The starting design is a 71-residue helical minibinder that lies against a GNAT family N-acetyltransferase from the Asgard group. All structures and binding outcomes here are computed, not measured.

Starting design: MKKSKKIEKKAKRIFNIAHEISKKYGSKEYEEIEKKVKRVLKKFKNSKDKNKYFNRLIYHFFELIQILALQ

Target: MYLPDFLKEPWMKRITIRPTQTEEIPAILEIILETYKPITALLGRTPGALDETESSLKQRMDNNELYTVLFDQEVIGTFTISYNQAHQLMEVRRVAICSEKQNRGIGSYIMLSAEHLVRLMGEKRLMIETYEDHQQLMDFYLHRGYKVFKKRVNRGNVILLMEKSLWRED

Co-folded model of the target and the binder:
């Protein structure tokens, strides 16, 4: 198991990840909207994450797709895991962390946790989508062992579809 | 695989993972998580509300991942 620098920090024991509970949905929605709103300015278009509502998140929760990240019992982040029908791969989406907790390695911990969960589900591969022009996020996934397998263009923005094999790390 | 059968397979797999890790490392933290997983698995098997107890197993699965990641 890869041990990035964030795993050496004492505060990592204060992080809890679990399936979302209904009362957490308003806080999760706020975090998603705050995380993805700046991407609109970067790309000149609205990311799909900004279309989420409490109702759509409730539906994701009811489908066992929505997870909550807490720090000392306070909601600080979220992610979703769902099956992408077009590519026949499990997919992580809606990764969001409140601004006060960003850049502390929590994103790496979220991806580690998601990868283990998807492997528990019996799946051998996991995909994500990211914008080519969002260099920091692209580098983050590259460093985690994700590789581009497809590109698509949407309104002038290149979207990278990246995937990782999960079975090698036993 | 049917939804309920798939959940039952995953629940057993969480227990097997917790047991093997506890056996291999033997620390108090792993033993405590294994005990929690065993208790929740018993409730899962005896309950009509499989989702409720499966979510508790997933919570403990993430606890296990956290301890492994900190080593």
């Amino acid at each position: 198991m890869y041990l990035p620098d964030f795993l050496k920090e004492p505060w990592m024991k204060r992080i809890t990840i679990r399936p979302t509970q209904t009362e957490e949905i308003p806080a999760i929605l706020e975090i998603i909207l705050e995380t993805y709103k700046p991407i609109t300015a970067l790309l000149g278009r609205t990311p799909g994450a900004l279309d989420e509502t409490e109702s759509s998140l409730k539906q994701r929760m009811d489908n066992n797709e929505l997870y909550t990240v807490l720090f000392d019992q306070e909601v600080i982040g979220t992610f979703t895991i769902s099956y992408n029908q077009a590519h026949q791969l499990m997919e992580v989406r809606r990764v969001a962390i409140c601004s006060e907790k960003q850049n502390r390695g929590i994103g790496s911990y979220i991806m580690l946790s998601a990868e283990h969960l998807v492997r528990l589900m019996g799946e051998k591969r996991l995909m994500i989508e990211t914008y080519e022009d969002h260099q920091q996020l692209m580098d983050f996934y590259l460093h985690r062992g994700y590789k581009v397998f497809k590109k698509r263009v949407n309104r002038g923005n290149v979207i990278l579809l990246m995937e990782k094999s999960l079975w090698r790390e036993d | 695989m049917k939804k309920s059968k798939k959940i039952e397979k995953k629940a057993k797999r969480i227990f097997n993972i917790a047991h093997e890790i506890s056996k291999k490392y033997g620390s108090k933290e792993y033993e405590e998580i294994e005990k929690k997983v065993k208790r929740v698995l018993k409730k899962f098997k005896n309950s009509k509300d499989k989702n409720k107890y499966f979510n508790r197993l997933i919570y403990h699965f993430f606890e296990l991942i956290q301890i492994l990641a900190l080593q």

The binder's third helix supplies most of the interface. Its F62 sits among target I17, R18, Y67, S113 and L117, where strands meet a helix, and its F61 and I65 rest along that helix. Binder N55, I58 and Y59 cover the strand bearing target T16, R18 and P19, while binder Q66 hydrogen-bonds to the backbone of target M12 and I15. From the binder's first helix, R13 and I14 reach target L120.

The first mutant, F62->V, is predicted to weaken binding sharply. The binder no longer finds a reliable placement, probably because valine is too short to span the space that phenylalanine fills between the target's strands and helix.

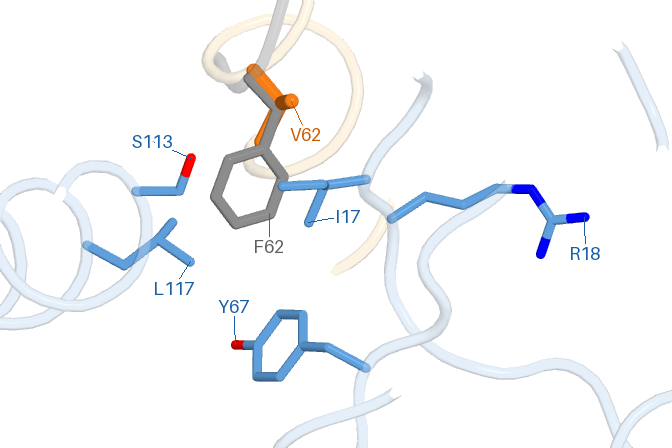
Binder F62->V beside target I17, Y67 and L117, with the old side chain gray, the new one orange and target residues blue. Only one of the repeated predictions is pictured each time, with dashes for its possible hydrogen bonds; some don't hold up in repeat predictions, and the text doesn't count them.

F62->W also ranks far below the starting design. Tryptophan keeps an aromatic surface, yet its placement is too uncertain to read contacts from. The site may have no room for the larger ring system.

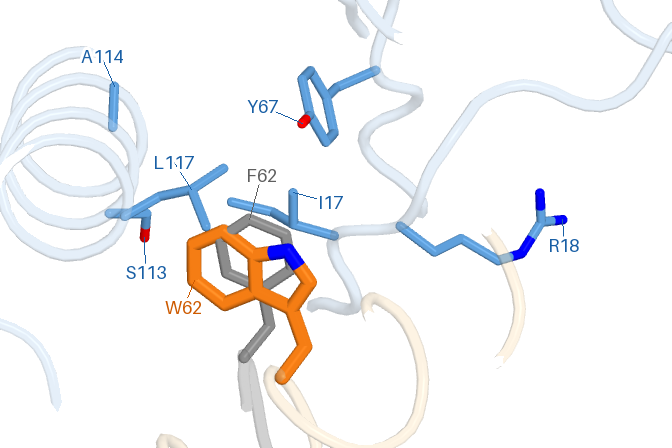
Binder F62->W among target I17, Y67, S113, A114 and L117.

Making Y59->Q and F61->K together greatly weakens predicted binding. Before the change, the tyrosine lies on target T16 and R18, and the phenylalanine on target H116, L117 and L120; afterwards no dependable arrangement emerges. A charge against those leucines is plausibly costly, but the effects of the two mutations cannot be separated.

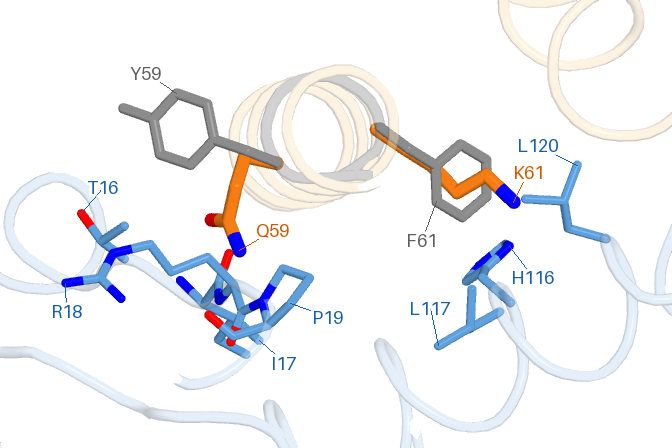
Binder Y59->Q and F61->K, laid onto the earlier pose, with target T16, R18, H116, L117 and L120.

A69->L is predicted to strengthen binding. Alanine only grazes target M1, L3, Y109 and L112, whereas leucine settles against Y109 and L112, presumably burying more nonpolar surface. Binder Q66 gains a hydrogen bond to target Y109 and binder L70 reaches target M12, though binder F62 loses target R18. This mutant becomes the best design so far.

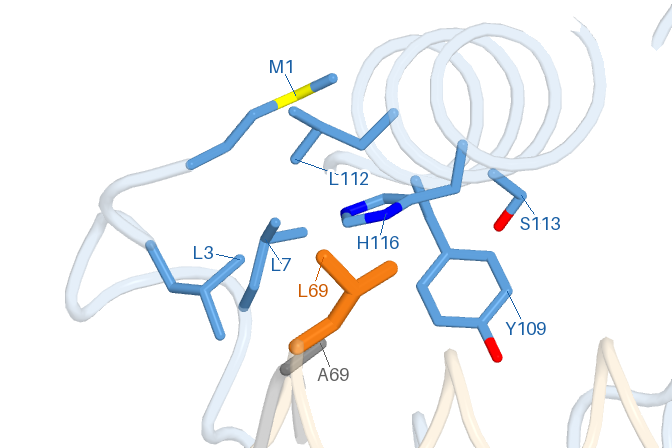
Binder A69->L near target M1, L3, Y109 and L112.

On that background, F62->R ranks far lower. The ring's contacts with target I17, Y67, S113 and L117 give way to an unresolved binding mode. A flexible, charged side chain seems ill suited to this largely nonpolar site.

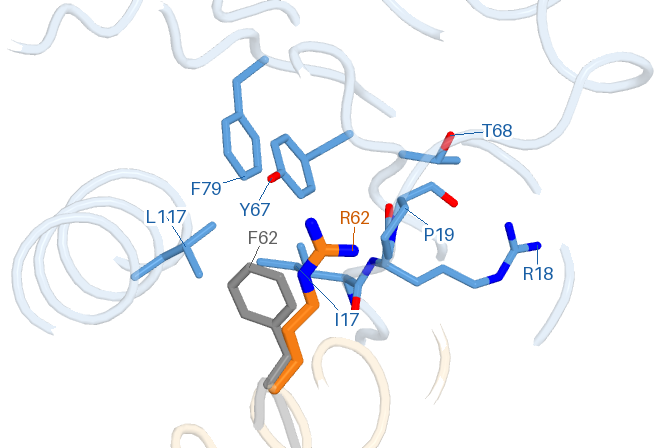
Binder F62->R, laid onto the earlier pose, with target I17, R18, Y67 and L117.

With Q66->E, predicted binding weakens markedly. Glutamine hydrogen-bonds to target Y109 and the backbone of target M12 and I15, but glutamate merely brushes target K13, I15 and Y109. Binder Y59 also loses target T16. The side chains are similar in size, so the likely problem is that glutamate cannot donate hydrogen bonds to backbone carbonyls.

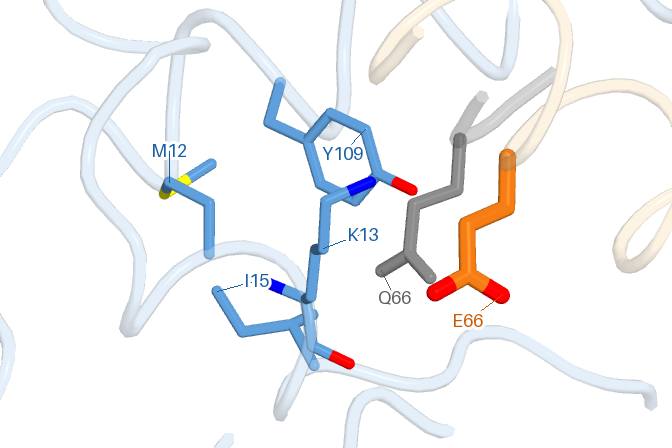
Binder Q66->E beside target M12, K13, I15 and Y109.

I65->K ranks far below the best design so far. Isoleucine rests on target H116, while the lysine mutant has no trustworthy placement. Partly burying a charge against the target helix may be the cause.

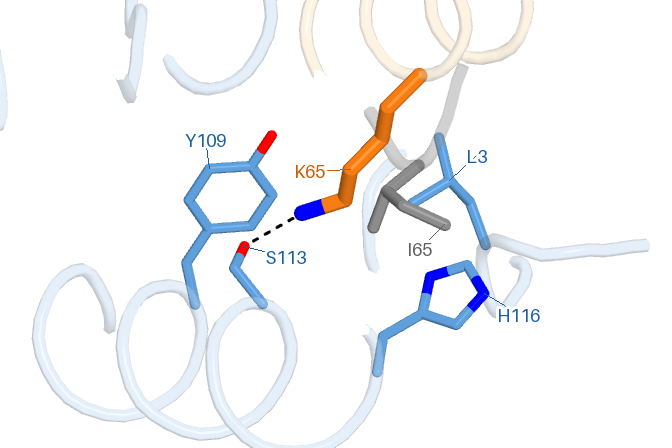
Binder I65->K near target Y109, S113 and H116.

Q66->K ranks higher and is carried forward. Lysine keeps the backbone hydrogen bond to target I15, trades the one to M12 for one to K13, and still lies against target K13 and Y109, though without bonding to the tyrosine. Set beside the glutamate result, this suggests that the target backbone here favors a donor, especially a positively charged one.

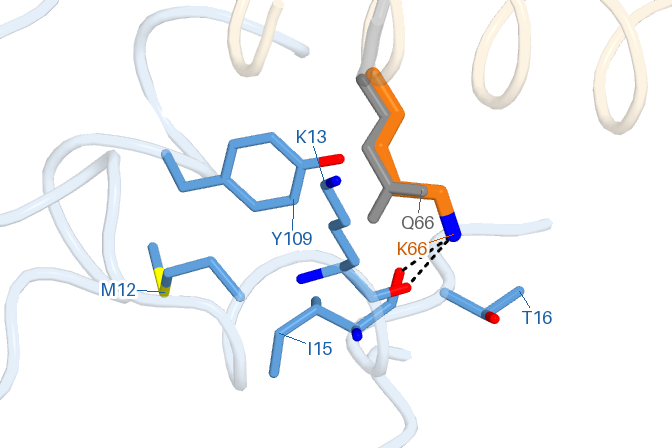
Binder Q66->K beside target M12, K13, I15 and Y109.

In the binder's first helix, I7->W is predicted to weaken binding. Isoleucine makes no lasting target contact, and tryptophan only skims target N64. The contacts do not explain the decline.

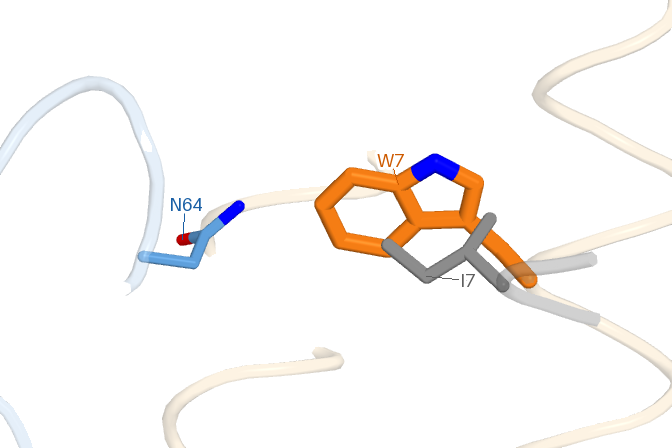
Binder I7->W near target N64.

The double mutant I17->W and I58->L ranks higher, becoming the best design so far. Binder W17 lies against target L120, which isoleucine hardly reached, and binder L58 keeps target P19 while adding L117. Binder R13 gains target M121, binder I14 shifts from target L120 to M121, and binder I65 gains target S113. Broader nonpolar coverage may explain the gain, although neither mutation can be credited alone.

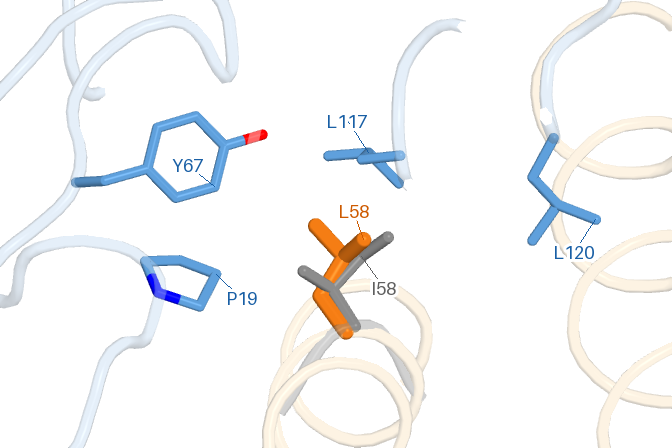
Binder I58->L among target P19, Y67, L117 and L120.

Combining L58->A with L70->R is predicted to weaken binding severely. Alanine gives up target L117 and scarcely reaches P19, while arginine keeps target K13 but loses M12. Binder R13 also loses its hydrogen bond to the backbone of target L120. Lost hydrophobic packing at either mutated position could be responsible, and a new hydrogen bond from binder K66 to target T16 does not compensate.

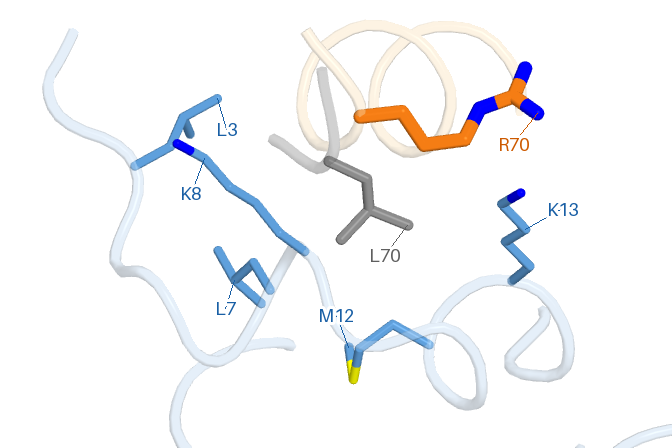
Binder L70->R near target K8, M12 and K13.

I14->F ranks much lower. The side chain's contact moves from target M121 to L120, and binder R13 again loses its backbone hydrogen bond to that leucine. The bulkier ring may nudge the first helix out of position.

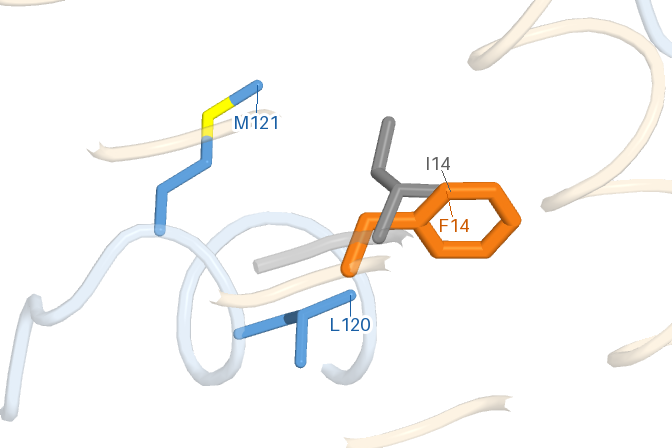
Binder I14->F beside target L120 and M121.

Together, K10->W and I65->F leave predicted binding about the same, and neither is kept. Tryptophan stays on target M121 and adds a hydrogen bond to its backbone, while phenylalanine adds target L112 to S113 and H116. Binder W17 also gains target H116. However, binder I14 loses target M121 and binder K66 loses target Y109, so gains and losses may cancel.

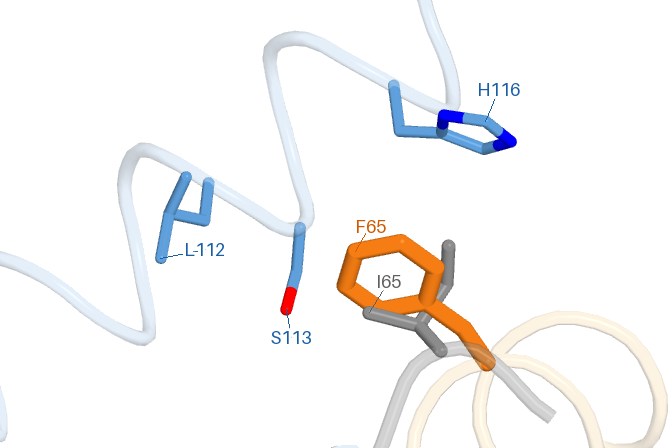
Binder I65->F beside target L112, S113 and H116.

F62->I brings a large drop in predicted binding. Isoleucine still touches target I17, Y67 and L117 but misses S113. The first helix's contacts change too: binder R13 and I14 lose target M121, and binder I14 replaces W17 on target L120. Hydrophobicity alone appears insufficient here without phenylalanine's flat shape and reach.

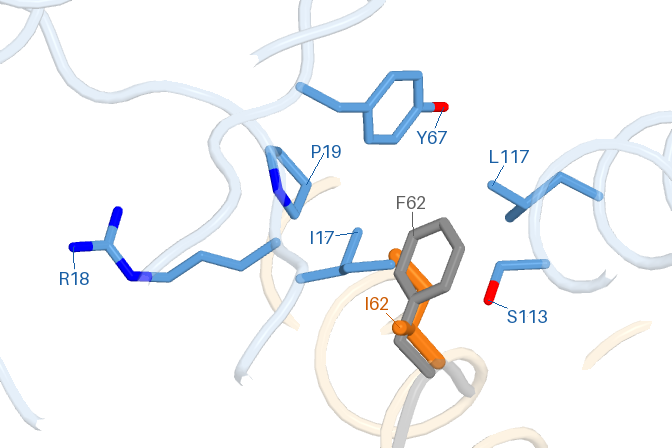
Binder F62->I among target I17, Y67, S113 and L117.

N51->A ranks roughly level with the best design so far and is not adopted. Asparagine's hydrogen bond to target N64 disappears, and alanine makes no regular contact in its place, suggesting that this bond contributes little.

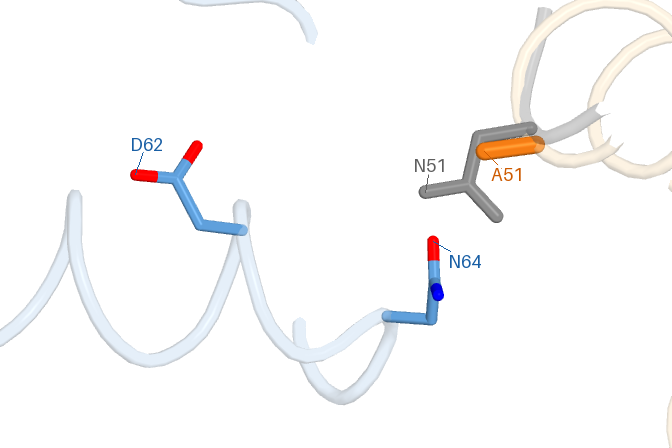
Binder N51->A near target D62 and N64.

The best design overall carries I17->W, I58->L, Q66->K and A69->L. It ranks far higher than the starting design, and its interface is predicted with confidence.

Final design: MKKSKKIEKKAKRIFNWAHEISKKYGSKEYEEIEKKVKRVLKKFKNSKDKNKYFNRLLYHFFELIKILLLQ

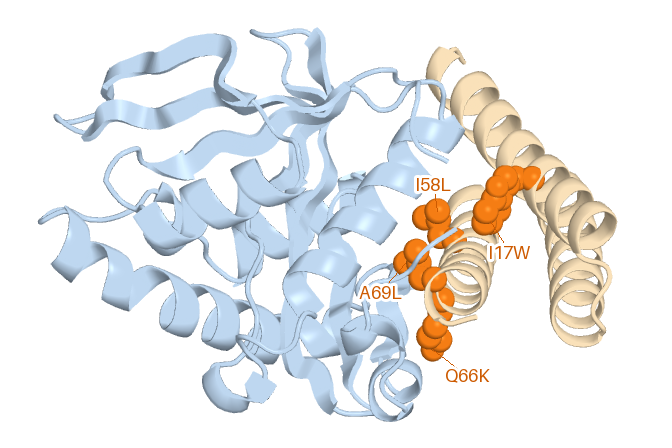
The final complex, with the target pale blue, the binder pale orange and the side chains that differ from the start as orange spheres.

Against this target, the predictions favor a mostly nonpolar third helix centered on binder F62, where smaller, larger and charged replacements all rank far lower. They favor leucine at binder position 69, against target Y109 and L112, and an uncharged, hydrophobic side chain at binder position 65. Binder position 66 is best served by a hydrogen-bond donor facing the target backbone, with lysine ahead of glutamine and glutamate far behind. Binder W17, L58, Y59, F61 and L70 also seem worth keeping, although their evidence comes only from paired mutations.

On the binder's first helix, the predictions favor preserving the hydrogen bond from R13 to the backbone of target L120, and avoiding bulky aromatics at positions 7 and 14. Along the third helix, they argue against placing charge where nonpolar side chains meet the target.